# Reading the interface between a nanobody and La-related protein 1

Our target, from isoform 2 of La-related protein 1, has this sequence: MGSSHHHHHHSQELLKDYIKRQIEYYFSVDNLERDFFLRRKMDADGFLPITLIASFHRVQALTTDISLIFAALKDSKVVEIVDEKVRRREEPEKWPLPP

Our starting binder is a nanobody of 116 residues: EVQLVESGGGLVQAGGSLRLSCAASGSVFGIIIMGWYRQAPGKQRVVVASILIDGITVYSNSVKGRFTISRDNAKNTVYLQMNSLKPEDTAVYYCWLLLVDFRDYWGQGTQVTVSS

Predicted structure:
Amino acid sequence: MGSSHHHHHHSQELLKDYIKRQIEYYFSVDNLERDFFLRRKMDADGFLPITLIASFHRVQALTTDISLIFAALKDSKVVEIVDEKVRRREEPEKWPLPP
Amino acid sequence: EVQLVESGGGLVQAGGSLRLSCAASGSVFGIIIMGWYRQAPGKQRVVVASILIDGITVYSNSVKGRFTISRDNAKNTVYLQMNSLKPEDTAVYYCWLLLVDFRDYWGQGTQVTVSS
Repeated sequence: MGSSHHHHHHSQELLKDYIKRQIEYYFSVDNLERDFFLRRKMDADGFLPITLIASFHRVQALTTDISLIFAALKDSKVVEIVDEKVRRREEPEKWPLPP
Repeated sequence: EVQLVESGGGLVQAGGSLRLSCAASGSVFGIIIMGWYRQAPGKQRVVVASILIDGITVYSNSVKGRFTISRDNAKNTVYLQMNSLKPEDTAVYYCWLLLVDFRDYWGQGTQVTVSS
């Protein structure tokens, strides 16, 4: 049972902003340069399944609802969603580890 | 350099209650989330509850209605009130926090054991 009666709409938009920023951080250059676990999981086009992203503890602290993650990322300038997968918009194929 | 100091764990009979506390100290600038995770023997560490600085709370389904998370922002402290405890709640409970610059920190964990 969550708290929040007088800030419900504002709280929901704020939560989505936190979700977006956390996931954008995973795909930031600063993170990708050192996050070999993430890069190893990418397909050749740079995509990660949204279900994998949802399993990360930092994301679980914000939501366990996949549809809320979709809603949060809809307007992201950093990542894009295609077929329930997420990748960095800019130079997405740079980051997967070579075969 | 953030230190998390947990307290309040222990042994309790099923149906009982415990209250966990976790105080953050050190370079605590911009804490946006504090929360509790737990790890049962042989299992993955999973979220129990979290609370954002704005008061938004998130609970796992297994604890909704039984556990209540709260925070005291002036003291950088998070609390977990655990009621109606079940043997399935037996785990090491870890305090966790996230700063605005995406650094996070874990406590050392406190054992909660619920006997049937």

Every structure and binding outcome here is a prediction, with no experimental measurement behind it. Residues are numbered sequentially along each chain, without an antibody numbering scheme.

Let's look at the site, which is helical. On one side, the target's S11, L14, L15 and Y18 meet the binder's CDR2, with CDR1 also touching Y18. Next come the target's R21, Q22 and Y25, under CDR3. The target's H57, R58, Q60, A61 and L62 then face the binder's loops and part of its framework. We compare each mutant with the current lead, the best design so far, and mutations always refer to the binder.

## 1. L52F

The L52F mutant is predicted to bind the target worse. In CDR2, L52 rests against the target's Y18 and L62. Phenylalanine keeps those neighbours and reaches L15 too, but the binder's F102 loses the target's Y25. Perhaps the larger ring shifts how the nanobody sits. We keep the starting design.

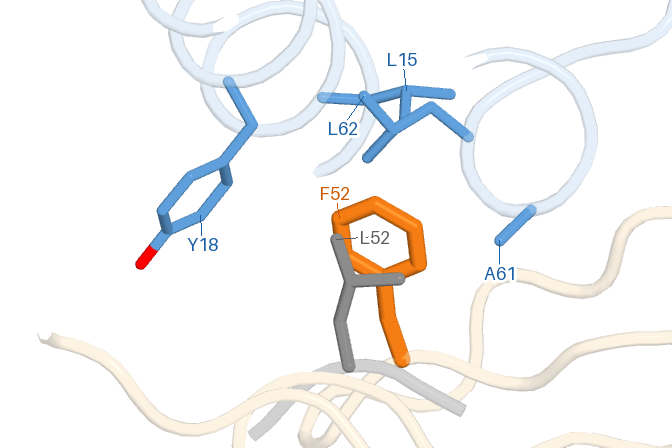
L52F beside the target's L15, Y18, A61 and L62, with the old side chain gray, the new one orange and target residues blue. Here and below, any dashes link polar atoms that lie close in one sampled model; a bond that most other predictions lack is treated as absent in the text.

## 2. D54E

The predicted affinity of the D54E mutant, set against the current lead, comes out ahead. This CDR2 aspartate touches the target's L14 and hydrogen bonds to its Y18. Glutamate does the same and also lies against Y18, so the extra methylene plausibly improves the fit without sacrificing charge. Elsewhere, the binder's R45 and V47 gain backbone hydrogen bonds while some packing is lost. We carry D54E forward.

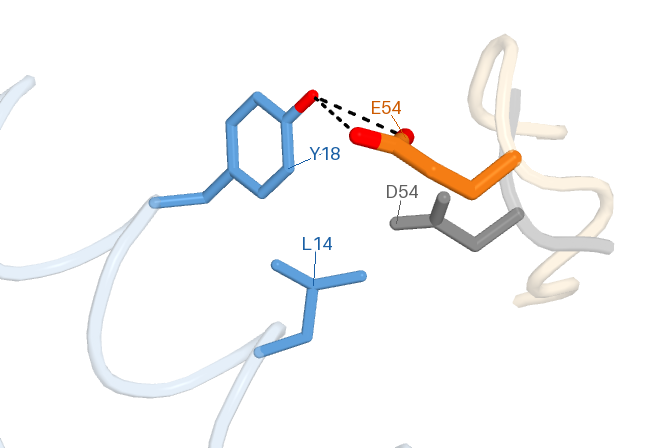
D54E with the target's L14 and Y18.

## 3. V58A+F102L

Now the binder is altered by V58A+F102L, and its modelled grip is greatly loosened. In CDR2, valine sits against the target's L62, whereas alanine only grazes A61. In CDR3, leucine keeps the backbone hydrogen bond to the target's R58 but gives up phenylalanine's contact with Q22 and Y25. Both side chains shrink, and this mutant cannot tell us which loss matters more.

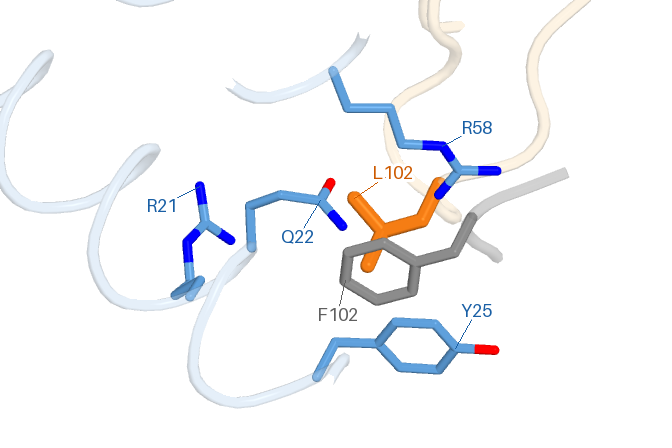
F102L with the target's R21, Q22, Y25 and R58.

## 4. E54D+V58K

Placed in the current lead, E54D+V58K shifts predicted binding very unfavorably. Back at aspartate, position 54 still touches the target's L14, but now neither packs against Y18 nor hydrogen bonds to it. Lysine at 58 leaves the target's L62 for L15. Undoing the earlier gain probably contributes, and so may a positive charge among leucines.

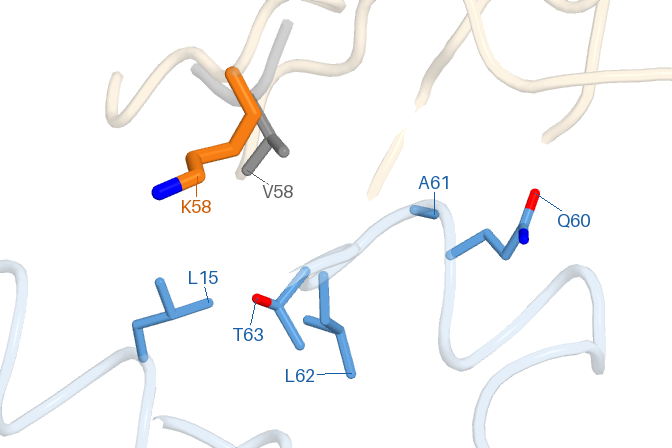
V58K with the target's L15, Q60, A61, L62 and T63.

## 5. D101N+D104E

The D101N+D104E mutant is predicted to bind better. Both positions lie in CDR3, and 101 has no lasting target contact before or after. D104 forms a salt bridge with the target's R58. The longer glutamate keeps it, packs against that arginine and hydrogen bonds to the target's H57. That is a tempting explanation, but removing the charge at 101 could matter too. The pair goes into the current lead together.

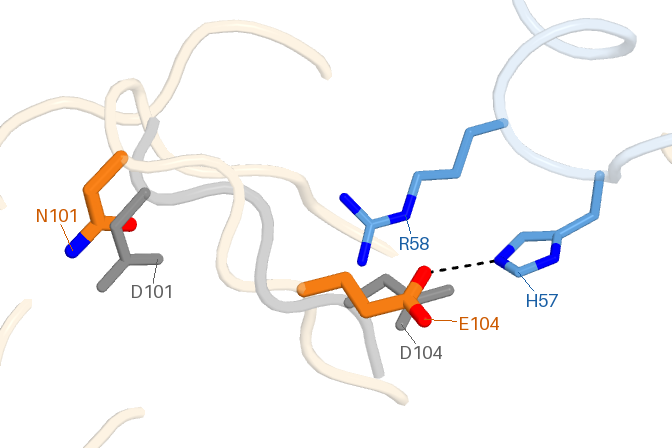
D104E and D101N with the target's H57 and R58.

## 6. F102L

Against the current lead, the computed affinity of F102L comes out far behind. Here we see this CDR3 mutation alone. The backbone hydrogen bond to the target's R58 survives, but packing against R21, Q22 and Y25 disappears, and the binder's W96 and L98 slip off R58. A broad, flat ring seems to cover this stretch of helix in a way leucine cannot.

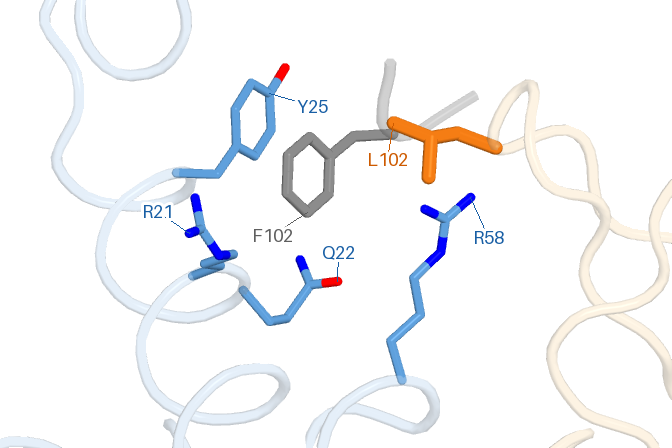
F102L with the target's R21, Q22, Y25 and R58.

## 7. E54Q

We change the binder by E54Q, and its predicted hold becomes much weaker. Yet glutamine, like glutamate, touches the target's L14 and Y18 and hydrogen bonds to the tyrosine. These contacts don't explain the drop. Since the side chains are nearly the same shape, we can infer that the negative charge matters, perhaps because a carboxylate accepts a stronger hydrogen bond.

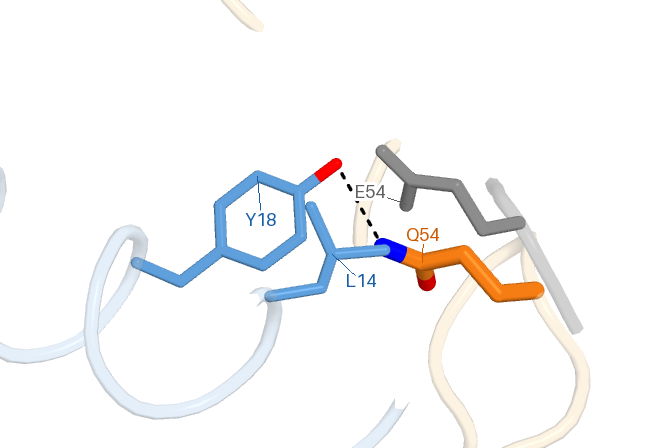
E54Q with the target's L14 and Y18.

## 8. S50L+L98G

Introducing S50L+L98G moves predicted binding sharply downward. In the current lead, S50 of CDR2 nestles against the target's A61 and hydrogen bonds to its backbone, while L98 of CDR3 leans on the target's R58. The mutant has no reliable modelled placement, so we can't read new contacts. Leucine cannot supply serine's hydroxyl, and glycine has no side chain to pack; either could be costly.

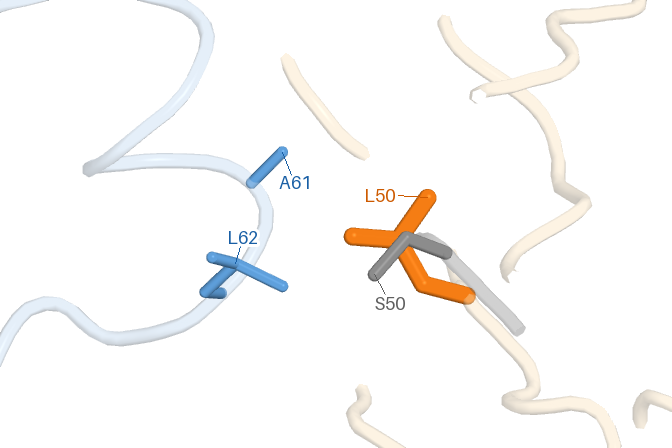
S50L with the target's A61 and L62.

## 9. I33V

The I33V mutant is expected to bind far worse. In CDR1, isoleucine reaches the target's Y18, while valine loses it and merely brushes L62. The difference is just a methyl group, which suggests that reach matters here as well as hydrophobic character.

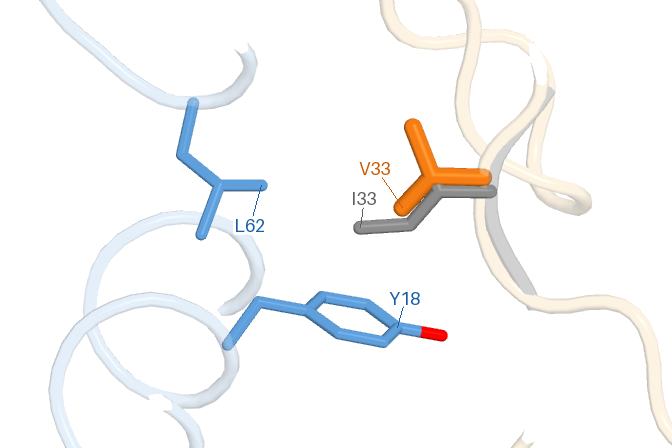
I33V with the target's Y18 and L62.

## 10. I32L+L52D

For I32L+L52D, predicted affinity falls well short of the current lead. The binder's I32 in CDR1 and L52 in CDR2 both lie against the target's Y18, and after mutation the docking is too uncertain to interpret. Putting a carboxylate into a greasy patch looks the likelier problem, though the mutations aren't separated.

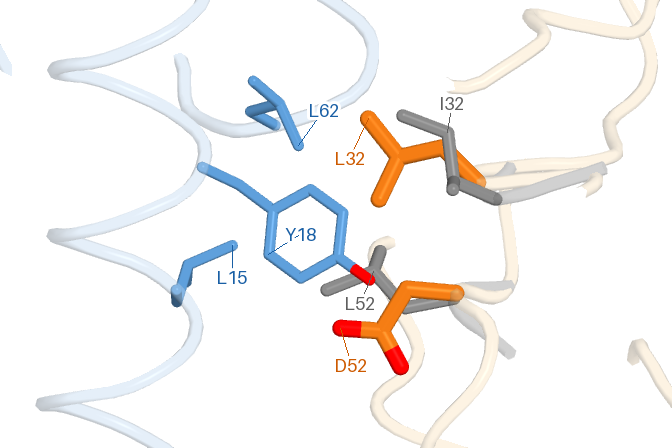
The I32L+L52D mutant laid onto the current lead's pose, with the target's L15, Y18 and L62.

## 11. L98D

With L98D, the binder's modelled grip loosens. This CDR3 leucine packs against the target's R58, and aspartate trades that for a salt bridge, while the binder's I33 loses the target's Y18. Why doesn't a new ion pair help? The arginine already pairs with the binder's E104, so a nonpolar neighbour may be worth more than another acid that must shed water.

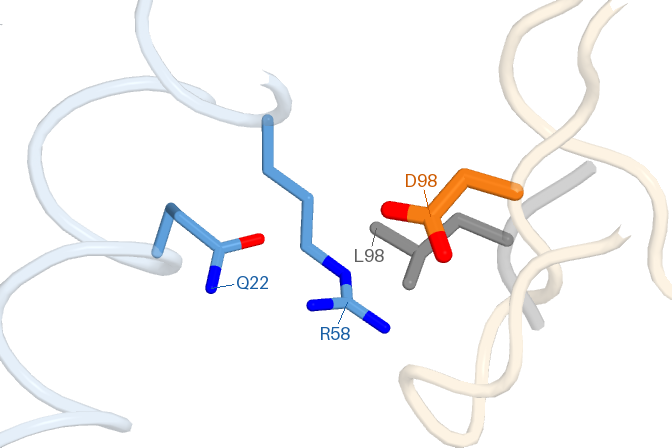
L98D with the target's Q22 and R58.

## 12. S50E+L98D

Putting S50E+L98D into the current lead shifts predicted binding strongly for the worse. No dependable pose emerges to show what replaces serine's bond to the target's A61 or leucine's contact with its R58. L98D alone costs less, so S50E appears to add harm. A long, charged side chain probably fits poorly so close to the target's backbone.

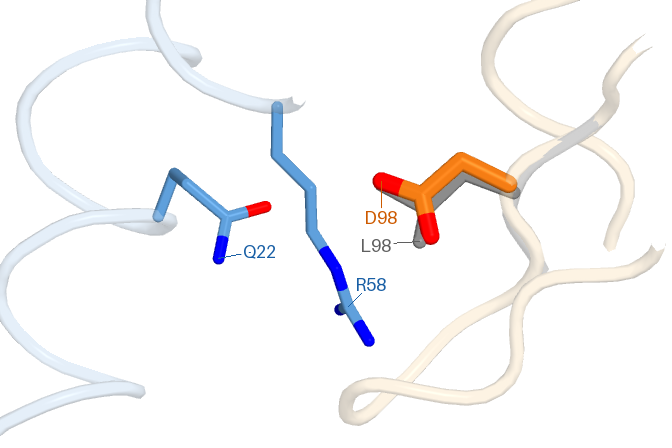
L98D in the double mutant, laid onto the current lead's pose, with the target's Q22 and R58.

## 13. E104R

The E104R mutant is predicted to bind much more weakly. In CDR3, glutamate hydrogen bonds to the target's H57 and makes a salt bridge with its R58. With arginine, the complex cannot be modelled with confidence. Charge reversal is the natural reading: we remove an attraction and put like charges side by side.

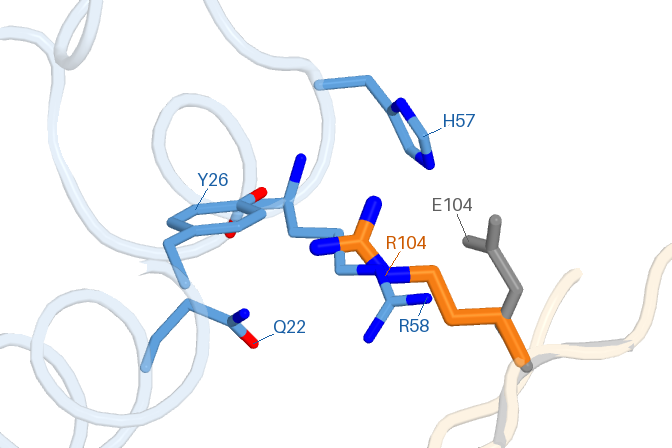
The E104R mutant laid onto the current lead's pose, with the target's Q22, Y26, H57 and R58.

## 14. L52F+V58I

Set beside the current lead, L52F+V58I trails by a wide margin in computed affinity. In CDR2, phenylalanine extends leucine's contact with the target's Y18 to L15 and L62, and isoleucine stays on L62 as valine does. Meanwhile the binder's I33 loses the target's Y18, and its W96 loses the target's R58. Added bulk may displace other packing, as we suspected for L52F alone, but the share due to V58I is unknown.

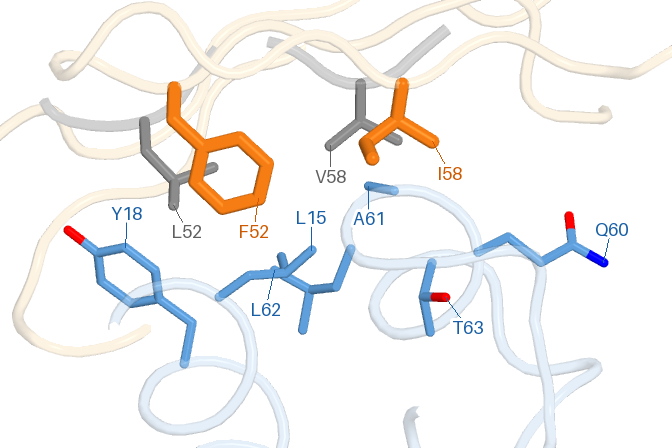
L52F+V58I with the target's L15, Y18, Q60, A61, L62 and T63.

## 15. I32S

The binder is altered by I32S, and its predicted grip tightens. In CDR1, isoleucine presses on the target's Y18, whereas serine hardly meets it, and the binder's L52 gains the target's L15. The contacts explain this only partly. A small polar residue may give its neighbours room to settle around the tyrosine. I32S joins the current lead.

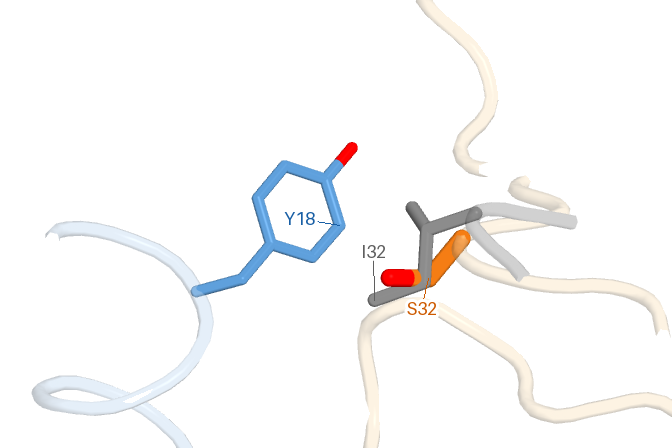
I32S with the target's Y18.

## 16. V58E

Placed in the current lead, V58E leaves predicted binding about where it was. This CDR2 side chain moves from the target's L62 to its L15, perhaps packing with its methylenes while the charge stays in water. So valine's contact with L62 appears replaceable, although with no clear gain we retain it.

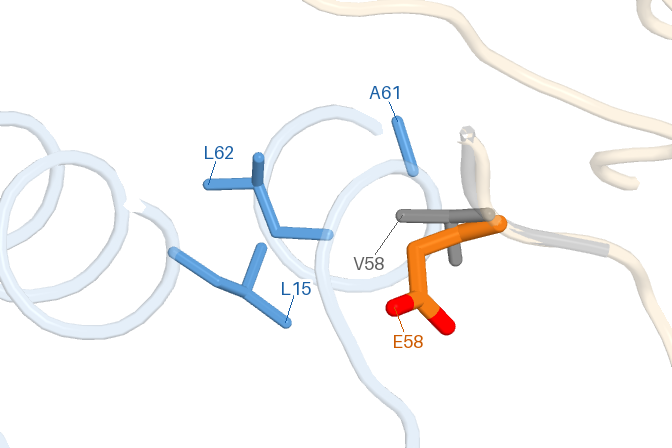
V58E with the target's L15, A61 and L62.

## 17. E54L+F102E

The E54L+F102E mutant is predicted to bind far worse. Leucine at 54 keeps the target's L14 but loses both packing and hydrogen bonding with Y18. Glutamate at 102 retains the backbone bond to the target's R58 and adds a salt bridge, yet abandons R21, Q22 and Y25. Earlier single mutants show both positions to be sensitive, so either mutation could account for this.

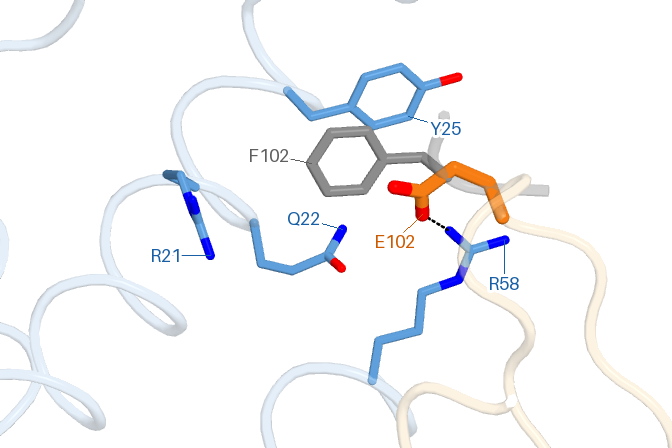
F102E with the target's R21, Q22, Y25 and R58.

## What this target wants

Our best design carries I32S+D54E+D101N+D104E. It is predicted to bind far better than the start, through a confidently modelled interface.

Here is its sequence: EVQLVESGGGLVQAGGSLRLSCAASGSVFGISIMGWYRQAPGKQRVVVASILIEGITVYSNSVKGRFTISRDNAKNTVYLQMNSLKPEDTAVYYCWLLLVNFREYWGQGTQVTVSS

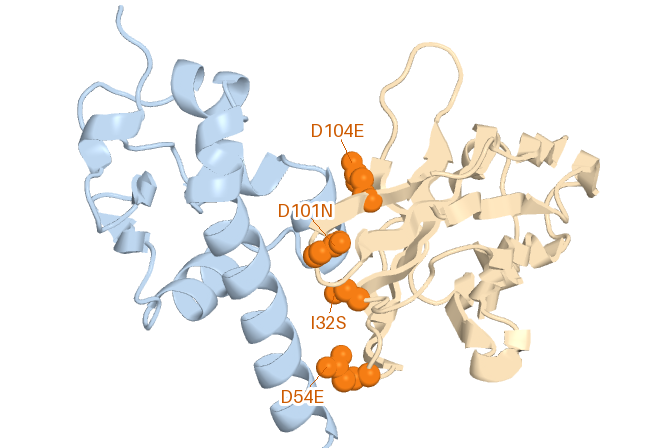
The whole final complex, with the target pale blue, the binder pale orange and side chains that differ from the start as orange spheres.

Around the target's Y18, the predictions favor a binder with glutamate at 54, for charge and reach, isoleucine at 33, leucine at 52 and a small serine at 32. Across the target's R21, Q22 and Y25, they favor the aromatic ring of the binder's F102. At the target's H57 and R58, they favor an acid at 104, with nonpolar L98 alongside; the best design pairs E104 with N101.

The binder's S50 seems best kept small and able to hydrogen bond to the target's A61, though it is only ever changed alongside another mutation. Binder position 58 accepts valine or glutamate. The binder's Y37, V47, I56, W96 and W106 also line the interface, but remain untested.

Finally, the predictions argue against shortening the binder's I33, enlarging L52, neutralizing E54, removing the ring at 102 or making 104 positive. They also discourage giving up existing packing for another salt bridge to the target's R58.